Interviewer: A binder has to cover greasy patches on a protein's helices without leaving the polar and charged groups around them stranded. That is the problem posed by this site on a response regulator transcription factor from Paraburkholderia. The binder is a nanobody, numbered sequentially along its chain.

The target sequence is: MKGGAVDFLIKPFDEDVLMRAVDAALARAHVLRKEAQGAAALQALYQSLTPREQELLPLLASGLSNKQAAAVLGITEYTVQVHRGHVMIKMQADSFATLVKKASKLQLERSSTTTFDV

The starting nanobody is: QVQLQESGGGLVQAGGSLRVSCAASGRSIEFYIVAWFRQAPGKEREFLAAMNNSGITDYGDSVRGRFTISRDYAKNSVDLQLDGLRPEDTAVYYCAAVLHFIISRNPEEYTYWGQGTQVTVSS

Modelled complex:
């Protein structure tokens, strides 16, 4: 018990409540800043993809097989497999689940496609 | 190949509403970004609205709040509801599609185009 604080309106539990609220606010601010930095980094990864790799991304994120994606793009399954490998590396996705997570974040960002987005 | 066909254009009085539809054939446009543009005589094509394969939308500033884009999966179509029409909305309305992840307002980014449907708004 922090006895001196009781006599001034500052009670030990009031100080503890305030300190927990400050800690929660700081943790929240850190999370928000980290999320903003992550969104910018993810956009940069997407823009490092070639036009063909960018076309493949929506198909991969939708769960299409190499055969299905090849049919949509009008290319061979082997070519899709090569592009898929490049997309995984450039998007820094070590698994399909990670790629889907990153793709979902990109879509939620609703990226600008102004004249300089190409 | 994706083939796009617009329909639903016509003559309407100012303040009226119209619904234009973009039907796809050949291949499904499920994974495509579909956009609407318009072009009045002597003017450049103007971006109106687009929707990606996840339902995310973008609207041009001149039509935000008046036009609504929607997708009808049963008809394999993307529609544009035109509300609060004005004489300056008179134009040919074009549907366009591209296999891309991020929406673009630049018509040069779109691969497939319909032939257009005329919308005329009288005073």
């Amino acid at each position: 018990m922090k006895g001196g604080a009781v006599d001034f309106l500052i009670k030990p539990f009031d100080e503890d409540v305030l300190m927990r609220a400050v800690d929660a606010a700081l943790a929240r601010a850190h999370v928000l800043r980290k999320e903003a930095q992550g969104a910018a980094a993810l956009q940069a990864l997407y823009q490092s993809l070639t036009p063909r790799e960018q076309e493949l991304l929506p198909l991969l994120a939708s769960g299409l097989s190499n055969k299905q994606a090849a049919a949509v793009l009008g290319i061979t399954e082997y070519t899709v497999q090569v592009h898929r490998g490049h997309v995984m590396i450039k998007m820094q996705a070590d698994s399909f689940a990670t790629l889907v997570k990153k793709a979902s974040k990109l879509q939620l960002e609703r990226s600008s496609t102004t004249t300089f987005d190409v | 190949q994706v083939q796009l066909q617009e329909s639903g254009g016509g003559l309407v009085q100012a303040g009226g509403s119209l619904r234009v539809s973009c039907a796809a054939s050949g291949r499904s446009i499920e994974f495509y970004i579909v956009a609407w543009f318009r072009q009045a005589p002597g003017k450049e094509r103007e971006f109106l609205a687009a929707m990606n394969n996840s339902g995310i939308t973008d609207y041009g500033d001149s039509v935000r709040g008046r036009f609504t884009i929607s997708r009808d999966y049963a008809k394999n179509s993307v529609d544009l509801q035109l509300d609060g029409l004005r004489p300056e909305d008179t134009a040919v309305y074009y549907c366009a599609a591209v296999l891309h992840f991020i929406i673009s307002r630049n018509p040069e980014e779109y691969t497939y185009w319909g032939q257009g449907t005329q919308v005329t708004v009288s005073s």

Where do they meet?

Designer: All structures and outcomes here are computed, and none is confirmed by experiment. In CDR3, the binder's L99 lies against the target's E55 and L59, while its F101 sits among target residues including Y46, L57 and P58. CDR1 covers the target's L59, S62 and L64 with F31, and CDR2 meets the target's Q107 and R110.

Interviewer: Is the L99→F mutant predicted to bind more tightly than the starting design?

Designer: No, less tightly. Leucine rests on the target's E55 and L59, but with phenylalanine the complex has no reliable pose. A rigid ring may fit poorly there, though there are no new contacts to confirm it.

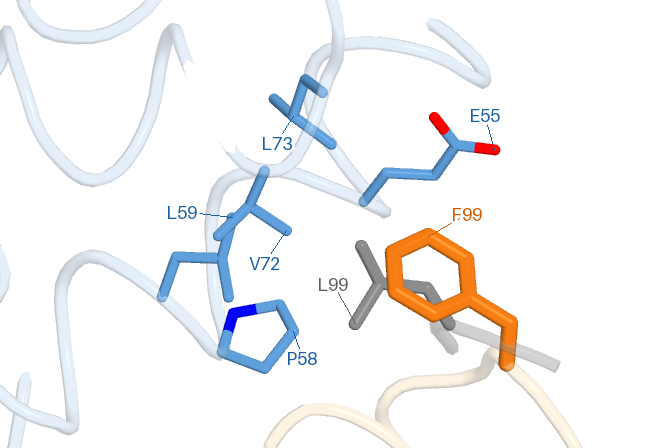
L99→F near the target's E55, P58 and L59, with the old side chain gray, the new one orange and target residues blue. In every panel, a dashed line is a polar contact in that particular model; the description keeps to bonds found in a majority of the models.

Interviewer: Suppose I'm considering ordering L99→G/S104→H. Should I expect better or worse binding?

Designer: Far worse. Glycine removes the side chain that covers the target's E55 and L59, while histidine replaces a CDR3 serine with no consistent contact. The binder's placement becomes uncertain. Lost packing is a plausible cause, but either edit could contribute.

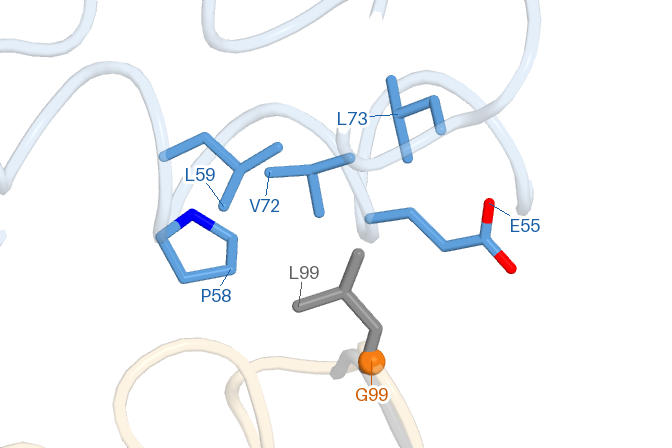
L99→G, laid onto the earlier design's pose, near the target's E55, P58 and L59.

Interviewer: Is I56→N, in CDR2, predicted to be better, worse or the same?

Designer: About the same. Isoleucine lies against the target's Q107 and R110, whereas asparagine only grazes Q107. That packing seems to contribute little, and the starting design remains the running best.

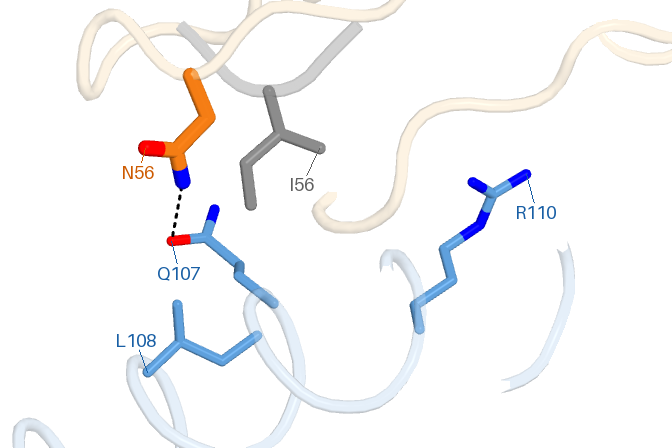
I56→N beside the target's Q107, L108 and R110.

Interviewer: For modelled binding, is F31→V/L99→I an improvement or a regression?

Designer: A regression. The original pair covers the target's E55, L59, S62 and L64, and the mutant finds no dependable pose. Both replacements branch close to the backbone and may lack the reach, but their effects can't be separated.

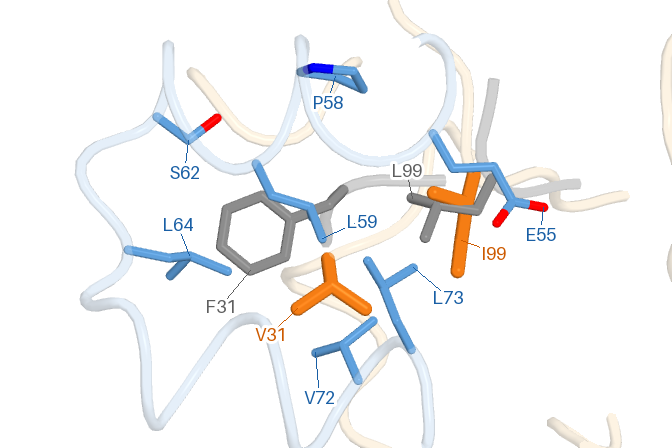
F31→V/L99→I near the target's E55, L59, S62 and L64.

Interviewer: Does H100→S, in CDR3, give a tighter predicted complex?

Designer: Yes, tighter. Histidine only brushes the target's Y46, Q54 and P58, while serine makes a hydrogen bond to Y46. A small, well-placed hydroxyl apparently does more than a loosely held ring. This mutant becomes the running best.

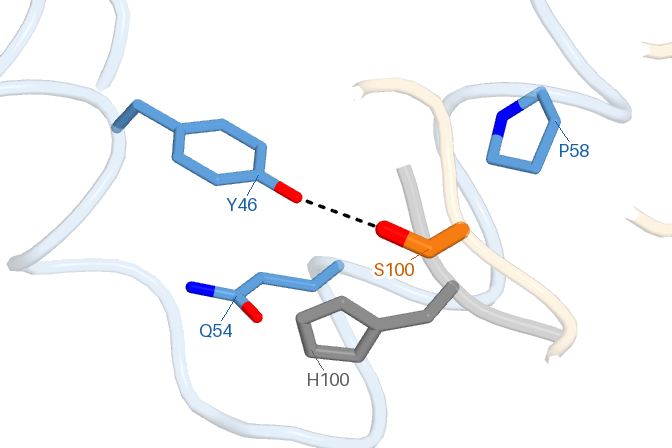
H100→S beside the target's Y46, Q54 and P58.

Interviewer: If I order F31→Y on that background, is binding expected to rise or fall?

Designer: Neither; it's about the same. Tyrosine keeps the ring against the target's L59, S62 and L64 and also reaches V72. The added hydroxyl seems tolerated without bringing a benefit, so F31 stays.

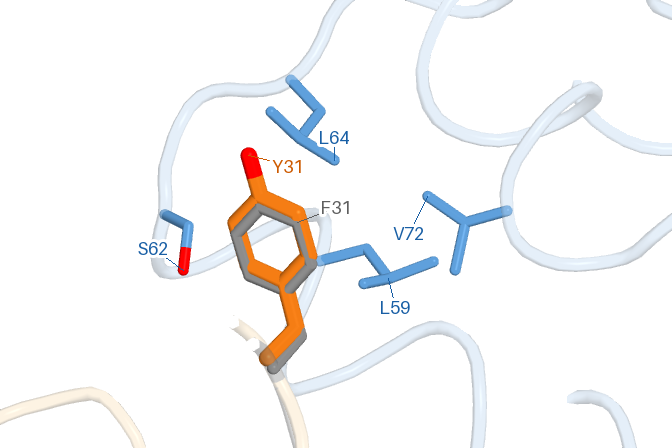
F31→Y beside the target's L59, S62, L64 and V72.

Interviewer: How does F101→I compare with the running best in predicted binding?

Designer: Far better. In the running best, phenylalanine contacts the target's L57, P58, A61, A103 and S104. Isoleucine keeps L57 and P58 but trades the others for Y46, L106 and Q107. The binder's I103 also gains a backbone-to-backbone hydrogen bond with the target's S111. My inference is that the smaller, branched side chain suits this largely hydrophobic pocket and lets CDR3 settle against the neighboring loop. The edit is carried forward.

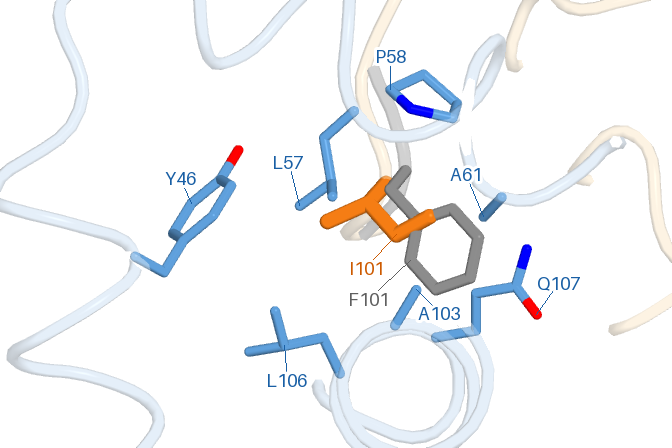
F101→I among the target's Y46, L57, P58, L106 and Q107.

Interviewer: Is S100→R/R105→D a computed improvement or a regression?

Designer: An improvement. Arginine gives up serine's bond to the target's Y46, but lies along Q54, hydrogen bonds to it and forms a salt bridge with E55. At binder position 105, the old arginine hardly meets the target's S111. Aspartate pairs backbones with S111 and nestles against S112, making a hydrogen bond there too.

Nearby, the binder's I101, I103 and N106 pick up the target's A103, R110 and T113, respectively. Both edits offer plausible polar gains, so neither gets sole credit, and both enter the running best.

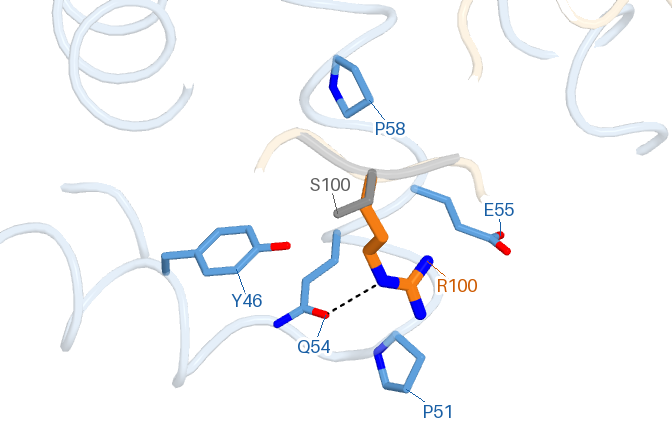
S100→R beside the target's Y46, Q54 and E55.

Interviewer: Is L99→Y modelled to hold the target more tightly?

Designer: No, far less tightly. Leucine now touches the target's E55, P58 and L59. Tyrosine loses P58 and extends to V72 and L73. Reaching farther apparently fails to make up for leucine's close fit.

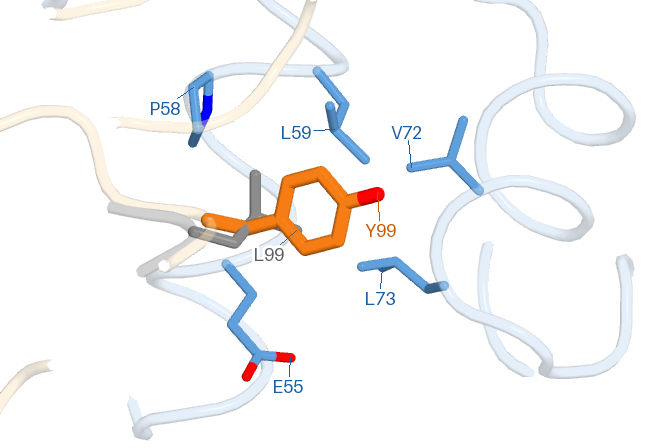
L99→Y among the target's E55, P58, L59, V72 and L73.

Interviewer: Before ordering F31→V/N53→S, should I expect better or worse binding?

Designer: Worse. F31 spans the target's L59, S62, L64 and V72, while valine retains only L59. In CDR2, N53 hydrogen bonds to the target's S62; serine bonds to Q107 instead, and the binder's N52 gains a bond to that residue's backbone. Uncovering the hydrophobic patch may outweigh those bonds, though neither edit is tested alone.

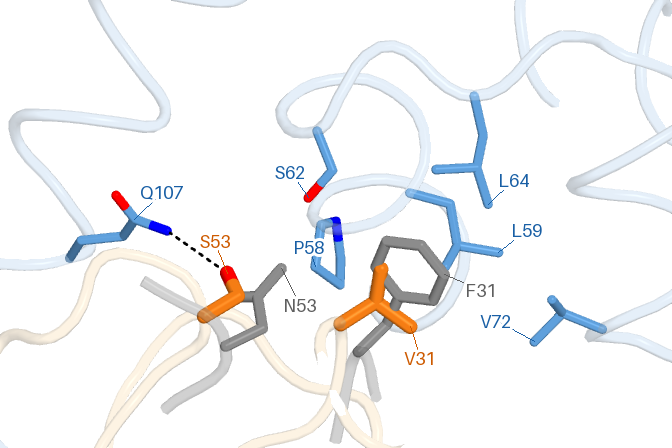
F31→V/N53→S near the target's L59, S62, L64, V72 and Q107.

Interviewer: Does S54→T/R100→A come out better, worse or the same in the predictions?

Designer: Worse. Threonine loses the hydrogen bond that the binder's S54 makes to the target's Q107. Alanine only skims the target's Y46, Q54 and P58, giving up arginine's hydrogen bond and salt bridge, and the binder's I101 loses the target's A103. Either polar loss could matter.

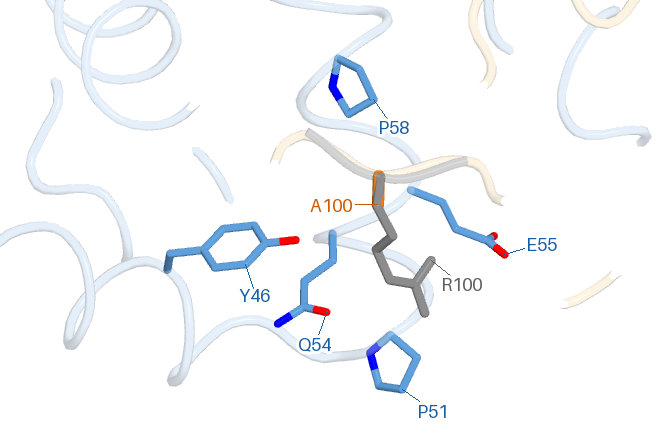
R100→A near the target's Y46, Q54, E55 and P58.

Interviewer: Is I101→T/N106→Y a step forward or back for predicted binding?

Designer: A large step back. I101 fills the pocket around the target's L57, P58 and L106, and the binder's N106 rests on the target's T113. The mutant has no trustworthy pose. A hydroxyl in that greasy pocket could be costly, but so could the bulky tyrosine.

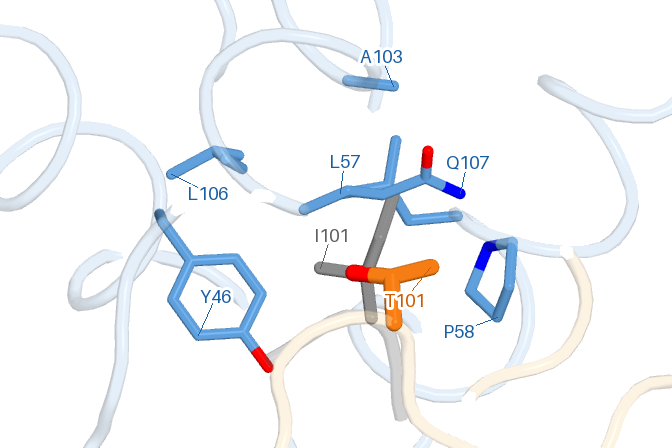
I101→T, laid onto the earlier design's pose, among the target's Y46, L57, P58 and L106.

Interviewer: Would N52→D/R100→D be expected to bind more tightly?

Designer: No, far less tightly. The binder's N52 only grazes the target's Q107, but R100 pairs with the target's E55. Aspartate there would put like charges together. Repulsion is a reasonable guess, although the pose is uncertain and the other new acid may share the blame.

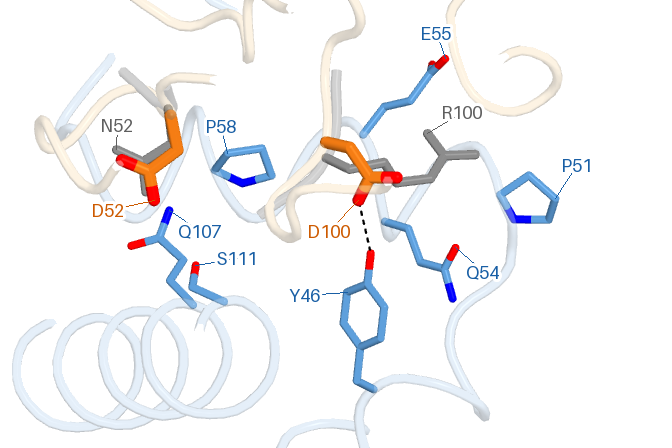
N52→D/R100→D near the target's Q54, E55 and Q107.

Interviewer: Say I order L99→M/R100→T. Does modelled binding improve or drop?

Designer: It drops sharply. Methionine keeps the target's E55 and reaches L73, but leaves P58 and L59. Threonine bonds to the target's Y46 in place of arginine's links to Q54 and E55. The binder's N53 gains hydrogen bonds to the target's Q107 and P58 backbone, yet these apparently can't offset the combined losses in CDR3.

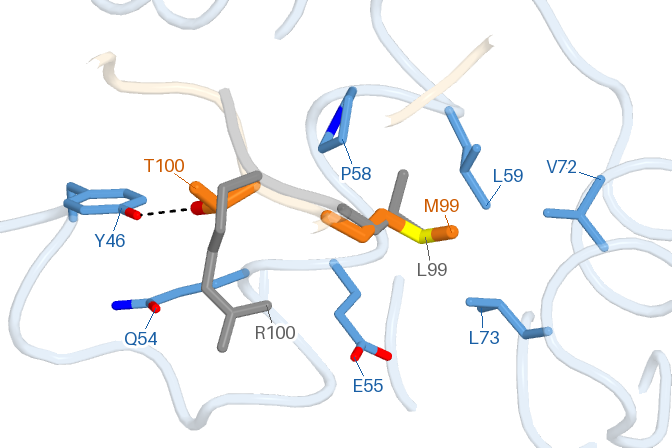
L99→M/R100→T near the target's Y46, Q54, E55, L59 and L73.

Interviewer: And D58→H, in CDR2: better, worse or the same, as computed?

Designer: About the same. Histidine still lies against the target's R110 but loses aspartate's salt bridge to it, and the binder's I103 also loses touch with R110. The contacts alone don't explain why this costs so little. D58 stays.

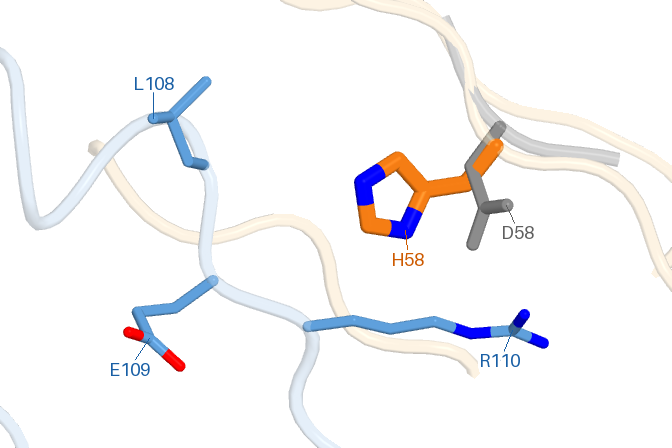
D58→H beside the target's L108, E109 and R110.

Interviewer: Is S54→V/R100→H predicted to be an improvement or a regression?

Designer: A regression. Valine touches the target's Q107 without serine's hydrogen bond, although the binder's N52 and N53 gain bonds to that residue. Histidine sits loosely by the target's Y46, Q54 and P58, with no salt bridge to E55. This fits a preference for arginine at binder position 100, without isolating it.

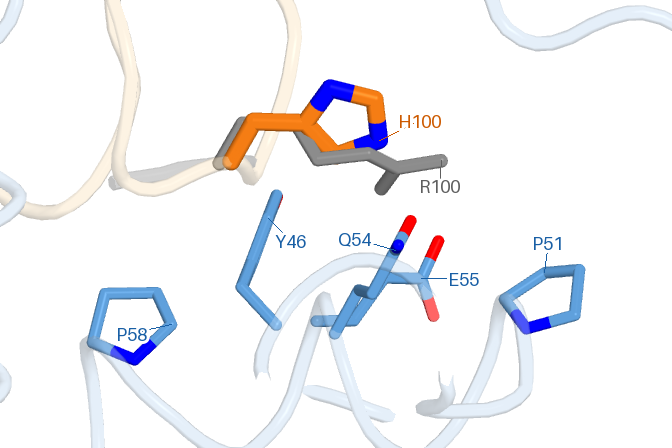
R100→H near the target's Y46, Q54, E55 and P58.

Interviewer: On the present running best, does L99→F give tighter predicted binding?

Designer: No, far weaker. Like tyrosine, phenylalanine keeps the target's E55 and L59, loses P58 and reaches V72 and L73. The binder's N52 and N53 gain bonds to the target's Q107, and its I102 meets the target's Q43, but its N106 leaves the target's T113. Since both rings fare badly, their shape is a likelier problem than tyrosine's hydroxyl.

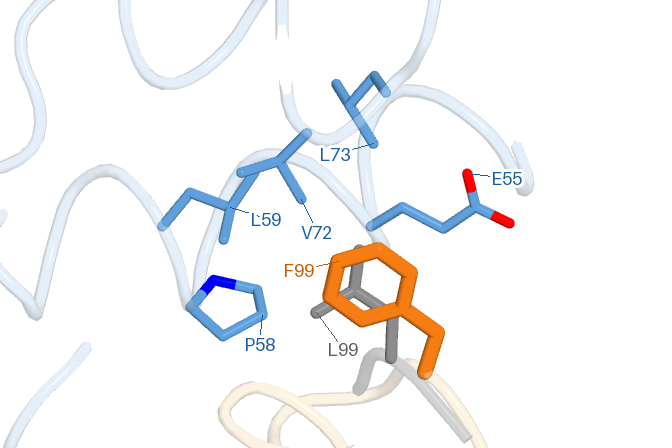
L99→F among the target's E55, P58, L59, V72 and L73.

Interviewer: Which design is best overall?

Designer: The one carrying H100→R/F101→I/R105→D, with position 100 changed by way of serine. Its predicted binding is far better than the starting design's, and its interface is modelled with confidence.

Its sequence is: QVQLQESGGGLVQAGGSLRVSCAASGRSIEFYIVAWFRQAPGKEREFLAAMNNSGITDYGDSVRGRFTISRDYAKNSVDLQLDGLRPEDTAVYYCAAVLRIIISDNPEEYTYWGQGTQVTVSS

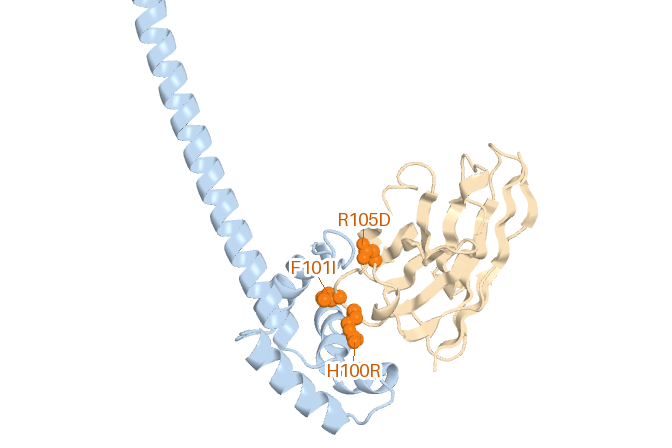
The whole final complex, with the target pale blue, the binder pale orange and the side chains that differ from the start as orange spheres.

Interviewer: What does this target want from a binder?

Designer: The predictions favor a closely fitted, nonpolar CDR3 core: leucine at binder position 99 over the target's P58 and L59, and isoleucine at 101 in the pocket lined by the target's Y46, L57 and L106. They also favor an aromatic ring at binder position 31, whether phenylalanine or tyrosine, over the target's L59, L64 and V72.

Around that core, they favor polar partners. Arginine at binder position 100 meets the target's Q54 and E55, and aspartate at 105 helps CDR3 run along the target's S111 and S112, though those gains are only seen together. In CDR2, serine at 54 bonds to the target's Q107 and seems worth keeping, while positions 56 and 58 each tolerate the substitution tried.

The clearest things to avoid are rings at binder position 99 and a return to phenylalanine at 101. On the weaker evidence of paired edits, the predictions also discourage other replacements for L99, valine at 31, threonine at 101 and giving up R100, especially for an acid facing the target's E55.